Antibody variants against the amino-terminal helix of STARD5

The surface covered by this antibody Fv on bovine StAR-related lipid transfer protein 5 (STARD5) consists mainly of the amino terminus, the helix that follows it, and a neighbouring stretch of strand and loop. All structures and binding outcomes described here are computed, not measured.

Target sequence: MDLATAAQVSEAVAEKMLQYRRDKSGWKICREGNGVSVSWRPSVEFPGNLYKGEGIVNGTPEQVWDCVKPLAGTLRAQWDENVNSFEIIESLTDTLLFSRTTTPSAVMKLISPRDFVDLILVRTYEDGTISSNAANVEHPSCPPNPAYVRGFNHPCGCFCEPLPGEPNKTSLVTFFQTDLSGYLPQSVVDSFFPRSMAGFYANLEKAVKKFFG

Starting design: VH: QVQLQESGPGLVRPSQTLSLTCTVSGYSISSGYSWSWVRQPPGRGLEWIGYIYYQGSTTYNPSLKSRVTMLRDTSKNQFSLRLSSVTAADTAVYYCARLTVVMWGTVYFDYWGQGSLVTVSS VL: DIQMTQSPSSLSASVGDRVTITCRASQLISSYLNWYQQKPGKAPKLLIYRASSLESGVPSRFSGSGSGTDFTFTISSLQPEDIATYYCQQTYGTPYTFGQGTKVEIK

A model of the two together, with the target as the first chain:
């Protein structure tokens, strides 16, 4: 996929992410506690759910971003228990790239390891917010690998937001709508994502302290 | 309902500039998508010429890029094609079309104009 | 540029026949291939996107398959209204190139 096509696709993904960020209606809270909420709504992209995570992280926006960014030099795979590896397949620009992410087995091995091939765009906003915007694409360098079930990310990512007057705190809004593919009971999928998203915030808090504290 | 309509001269002399305008209704060309030109010589296949992105940047077919300019007039909701130094080989039906993104990696032309035949002849 | 080669360039078949058209890319394009139908005097119309996905409102007798470099378009039971020229198009990268077309006629 060339730069011109990837730019169009990734901008469409980023506009969808902004739409999710702005839409305050239709969300149902499924998990709440410790300053973190996870909510969901039916996805319009596939027969599954769109999940939103919201929480305040104790760290500067720069520190939090270094832990979550889907870019070269990220700390993500060092602390995120749902990310086994993150590999940049091809960089079109410093902020537009193709990646392959692998996941470990989960839910007592009911969910076998997945890999995901995504096109990623990073945007910066005037208020200092940085967003990551990702969705599934095919890449000739990443054919299906029998060691993994190929998953499918519909528009997903995060908004890493400064808090006015609180330079050592960050608002992090996350969106996930992931087709894990393969045969899985729906009840397993529906319990997995809210638990994993809540765990993500807890582990991120620890990671920021570990790396910058 | 989105509609596209081509307009412009049907006859252009060799070495002159071919100019066409696409008028769009039902959607603002500055609000999204890419706005494209595609041509089809009589009895021949389709050739993509280029597009103008809703934010204003352009991408042209390398085979034509030295002779092609695309512009837009957002106040009239129009985008245009200029092809310089034409020859008989540039005789074709010219379509304007909207390029859309689906399935987060696929692009295709979802709305097309009816096409305008431009003949290059002395 | 990515070259798209269609085969055959024309065919004649009877109503109810199965019709198959092939498209080959000069390099790997994954599944980023579309199929268009063009009736005489009309603009092309999208039938299939991403090799195998049927556009809304398109009859189920149309189908597509393939990945990589080799792609197939099928009309399971040819109807009189299917007289047209069919084009494949790759959208893996610019310039977005079309096959040369396959003209389908009724015997």

Binder residues carry H: for the heavy chain or L: for the light chain, and target residues have no prefix. Numbering is sequential along each chain and follows no antibody scheme. Initially, the heavy chain lies along the helix from Q8 to K16, while the light chain meets M1, D2, T5 and the loop around E138. Each design is made from the running best, which at first is the starting design.

H:M103→H + L:G93→M gives essentially no change in predicted binding. The new methionine rests against D2, which glycine only grazes, while histidine gives up faint contacts with N136 and F152. Packing gained at Q8 and T5 may offset what H:W104 loses at A12 and A135. Neither mutation is kept.

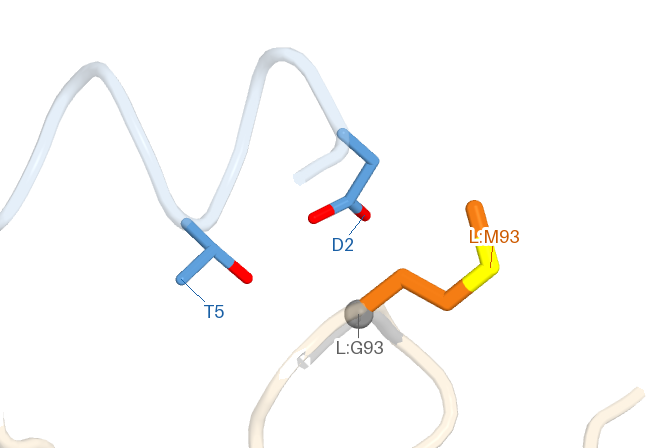
L:G93→M beside D2 and T5, with the old side chain gray, the new one orange and target residues blue. The close-ups each come from a single predicted structure, whose polar contacts are dashed; a bond that most other predictions lack is treated as absent in the text.

For L:S30→Y + L:R50→E, predicted binding moves sharply downward. Both original residues touch E138, and the arginine forms a salt bridge with it. The variant cannot be placed reliably, so its contacts are unknown. Repulsion between the new glutamate and E138 is a likely cause, although the bulky tyrosine may contribute. The starting design stays.

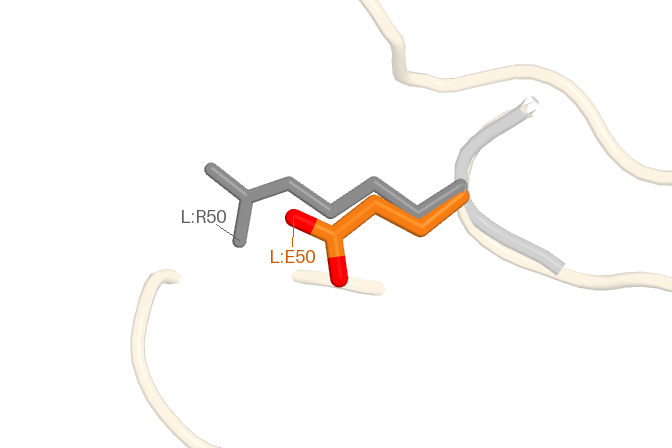
L:R50→E, with the old binder laid onto the new pose and no target residue near enough to be drawn.

With H:M103→V + L:G93→T, the result is a tighter predicted binder than the running best. In CDR-L3, threonine packs against D2 and hydrogen-bonds to its side chain and backbone. The valine in CDR-H3 has no persistent contact, and H:W104 lets go of K16 and E45. Threonine's hydroxyl, which glycine and methionine lack, plausibly explains the gain, but its effect is not isolated. Both mutations are carried forward.

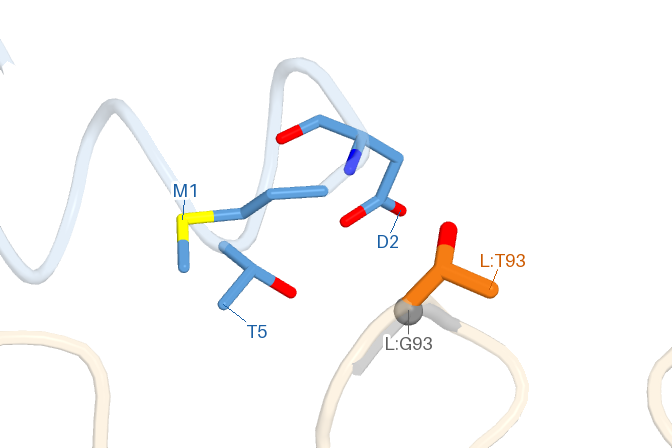
L:G93→T beside M1, D2 and T5.

L:L28→K + L:Y32→W is expected to make the binder far inferior to the running best. In CDR-L1, the leucine lies against P140, while the tyrosine touches M1 and E138 and hydrogen-bonds to the E138 backbone. No trustworthy arrangement emerges for the variant. Tryptophan is larger and lacks the hydroxyl, so it may fit poorly, but the lysine could also be responsible. The pair is dropped.

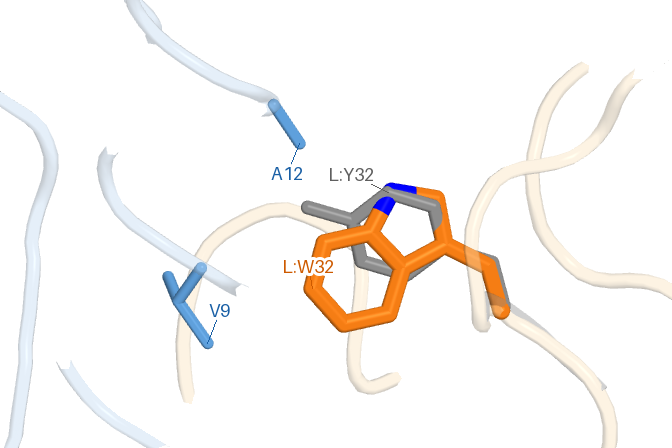
L:Y32→W with V9 and A12, the old binder laid onto the new pose.

Consider H:Q55→R + H:V102→T, which helps predicted binding. Neither original residue holds a steady contact. Arginine reaches from CDR-H2 to form a salt bridge with E15, despite approaching the similarly charged R123, and threonine just brushes V9. H:V103 takes over A12 from H:V101, and H:W104 gains F152. Charge pairing with the acidic side of the helix may contribute, as may this repacking. The design becomes the running best.

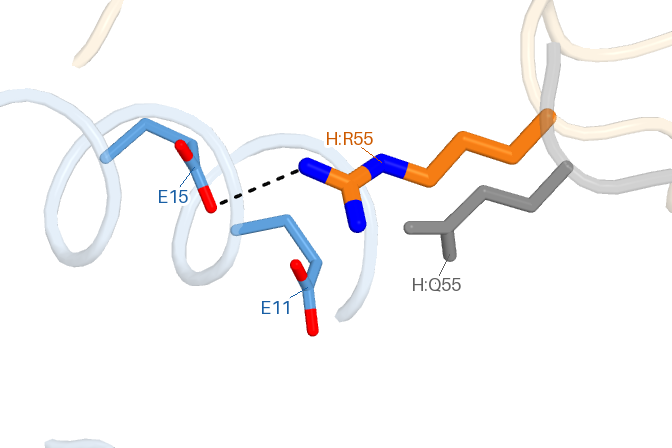
H:Q55→R beside E11 and E15.

The modelled interface after H:Y53→R is less stable. Arginine packs against Q8 as tyrosine does, but nearby H:R55 loses its salt bridge to E15, and H:W104 leaves F152. A further positive charge in CDR-H2 may displace the one already there. The tyrosine is retained.

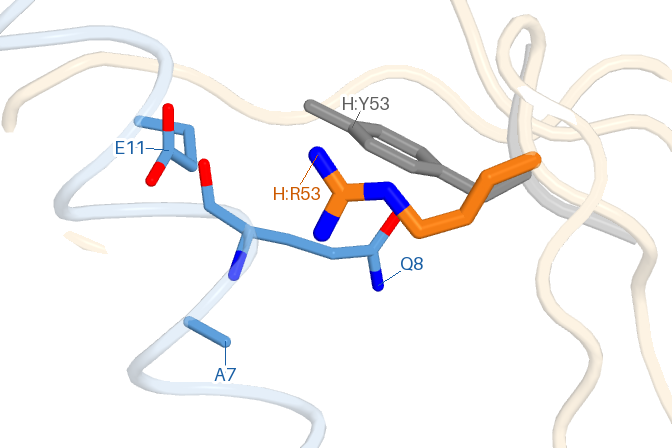
H:Y53→R beside A7, Q8 and E11.

L:Y92→F yields a worse predicted binder. Phenylalanine preserves this CDR-L3 position's packing against M1 and P140, but without a hydroxyl it loses the hydrogen bond to the M1 backbone. Backbone-mediated bonds between L:S31 and E138 and between L:T93 and D2 also disappear, suggesting that the hydroxyl helps seat the surrounding loops. The mutation is not kept.

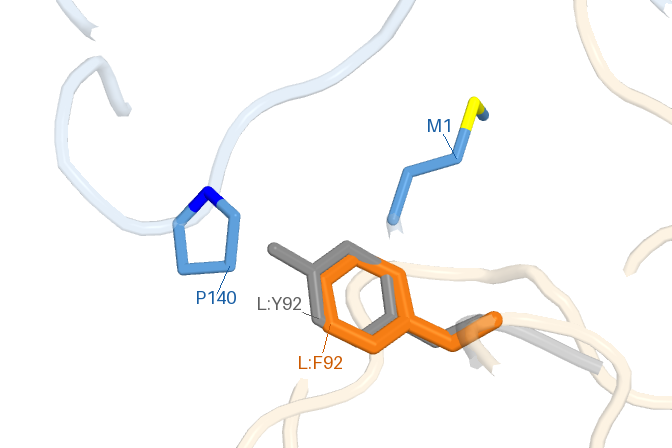
L:Y92→F beside M1 and P140.

For L:Y92→M, the direction of computed binding is downward. Methionine still touches M1 and P140, and its backbone bonds to that of D2. However, the hydrogen bond to M1 goes, as does the one from L:T93 to the D2 backbone. A flexible side chain with no new packing partners apparently cannot repay these losses, and the running best stands.

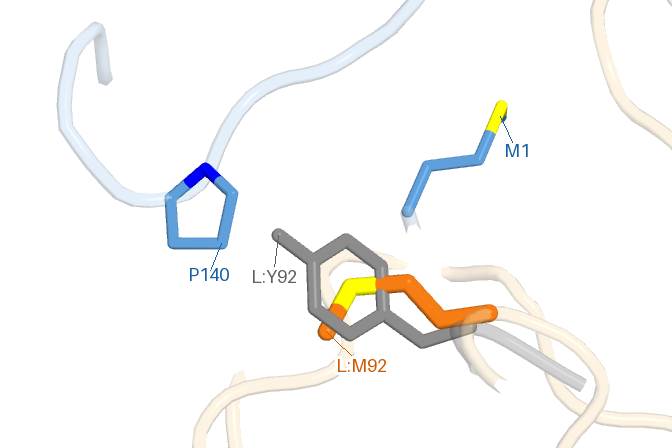
L:Y92→M beside M1 and P140.

The design carrying L:Y92→W is predicted to bind slightly more tightly than the running best. Tryptophan also gives up the hydrogen bond to M1, but extends its packing beyond M1 and P140 to F98 and H139. L:T93 shifts its packing from D2 to M1. The broader ring seems to cover enough extra surface to outweigh the missing bond, and it is carried forward.

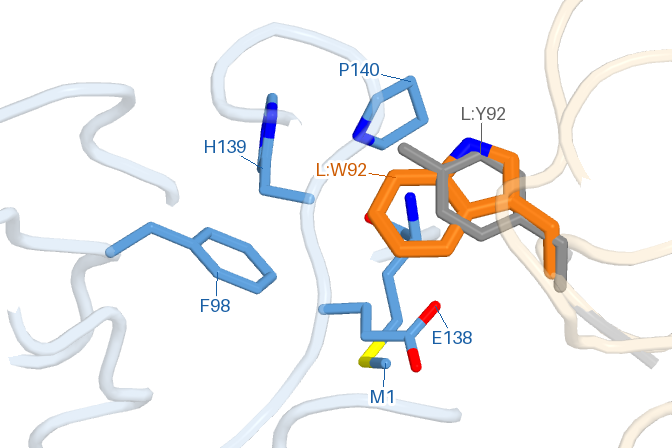
L:Y92→W among M1, F98, E138, H139 and P140.

In terms of predicted binding, H:W104→L makes the design inferior to the running best. In the present background, this CDR-H3 tryptophan contacts E45, F152 and H154 and hydrogen-bonds to H154. Leucine reaches only N136 and F152, and the salt bridge from H:R55 to E15 is lost. A smaller, purely nonpolar side chain probably serves this partly polar site poorly. Leucine is set aside.

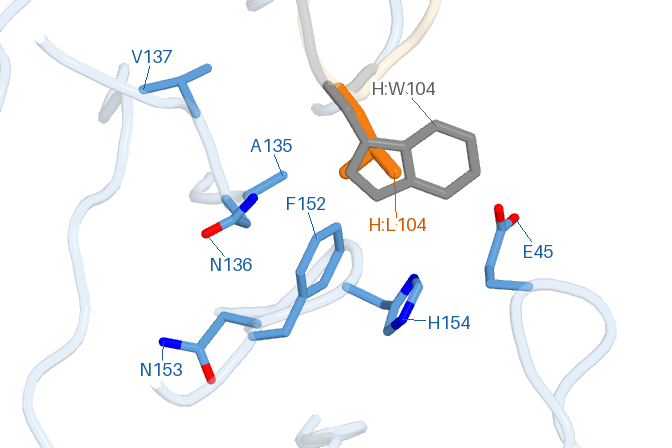
H:W104→L among E45, N136, F152, H154 and their neighbours.

At the same position, H:W104→Y helps modelled binding. Tyrosine hydrogen-bonds to both E45 and H154 and lies against A135, N136, F152, H154 and P155. An aromatic ring tipped with a hydroxyl appears to satisfy the nonpolar and polar parts of the site together, even though H:R55 loses its bridge to E15. This design becomes the running best.

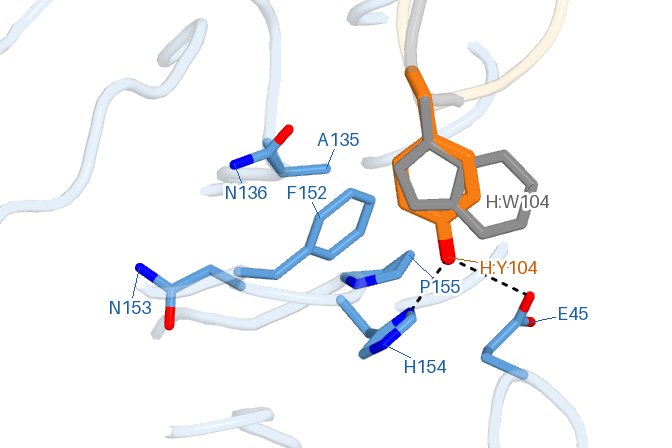
H:W104→Y among E45, A135, N136, F152, H154 and P155.

After H:V107→S + L:S30→L, the computed interface is far less stable. Serine, like valine, only skims T5, while leucine extends the contact at E138 to H139 and P140. H:R55 regains E15 and L:W92 gains a backbone bond to M1, but L:R50 loses its salt bridge to E138, H:Y104 its hydrogen bond to E45, and H:V101 its contact with Q8. Leucine may crowd E138, or serine may weaken the support of CDR-H3. Neither is kept.

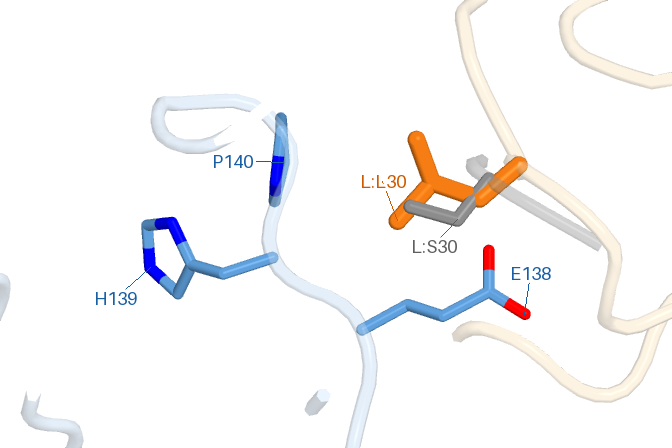
L:S30→L beside E138, H139 and P140.

H:Y53→L + L:Y96→N gives a slightly worse predicted binder. Leucine keeps Q8 and adds A4 but cannot hydrogen-bond to E11, and the short asparagine loses tyrosine's bond to T5. H:R55 also loses the salt bridge it makes with E11 in the running best. H:Y51 switches from Q8 to T5 while H:Y54 engages Q8, which may soften the cost. Both tyrosines stay.

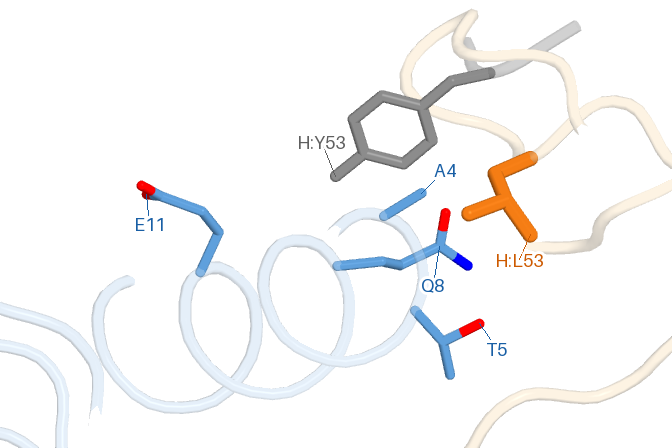
H:Y53→L beside A4, T5, Q8 and E11.

With H:S34→Q + H:Y51→V, expected binding moves downward. Glutamine in CDR-H1 keeps serine's hydrogen bond to Q8 and adds packing, but valine in CDR-H2 loses the tyrosine's hold on that residue. H:Y53 shifts from Q8 and E11 to A4, and H:R55 loses its bridge to E11. The pair seems to disturb the network along the helix and is not adopted.

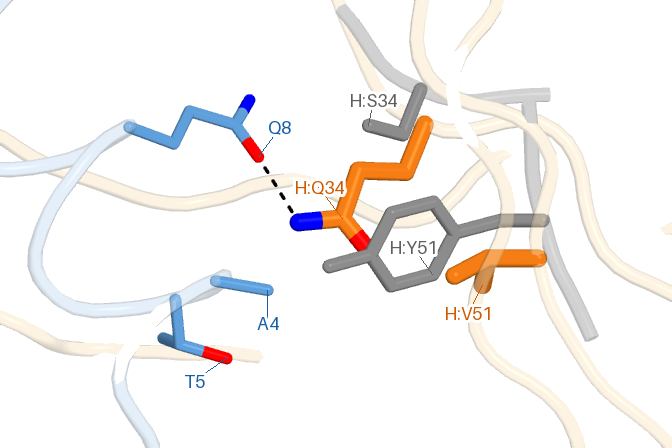
H:S34→Q + H:Y51→V beside A4, T5 and Q8.

The best design overall carries H:Q55→R + H:V102→T + H:M103→V + H:W104→Y + L:Y92→W + L:G93→T. It is predicted to bind far better than the starting design, and its interface is modelled with confidence.

Final design: VH: QVQLQESGPGLVRPSQTLSLTCTVSGYSISSGYSWSWVRQPPGRGLEWIGYIYYRGSTTYNPSLKSRVTMLRDTSKNQFSLRLSSVTAADTAVYYCARLTVTVYGTVYFDYWGQGSLVTVSS VL: DIQMTQSPSSLSASVGDRVTITCRASQLISSYLNWYQQKPGKAPKLLIYRASSLESGVPSRFSGSGSGTDFTFTISSLQPEDIATYYCQQTWTTPYTFGQGTKVEIK

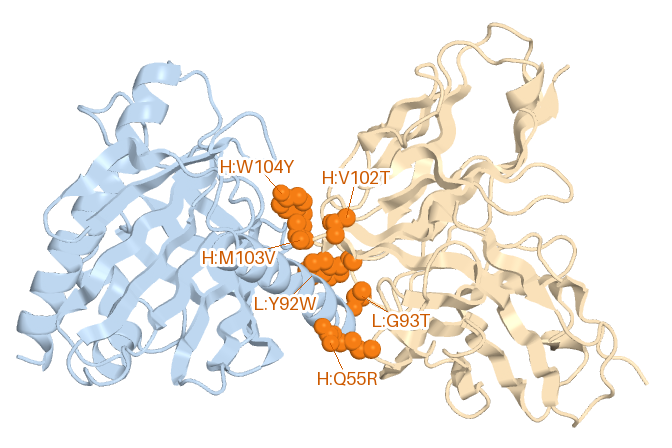
The whole final complex, with STARD5 pale blue, the binder pale orange and the side chains that differ from the start as orange spheres.

The predictions favor a well-matched aromatic residue at each of two sites, and these preferences rest on single mutations. At H:104, tyrosine packs around F152 while bonding to E45 and H154. At L:92, tryptophan spans M1, F98, H139 and P140, with tyrosine close behind. Paired mutations suggest, less directly, a small hydroxyl-bearing residue at L:93 for D2 and a positive charge at H:55 for E11 or E15. The favored interface also keeps H:S34, H:Y51 and H:Y53 around Q8, L:Y96 at T5, and L:S30, L:Y32 and L:R50 around E138.

The predictions disfavor leucine at H:104, arginine at H:53 beside H:R55, and removal of the L:92 hydroxyl without added packing. The largest predicted losses all involve paired mutations that put extra bulk or negative charge near E138, so that region is best left with its small polar neighbours, its tyrosine and its salt bridge intact.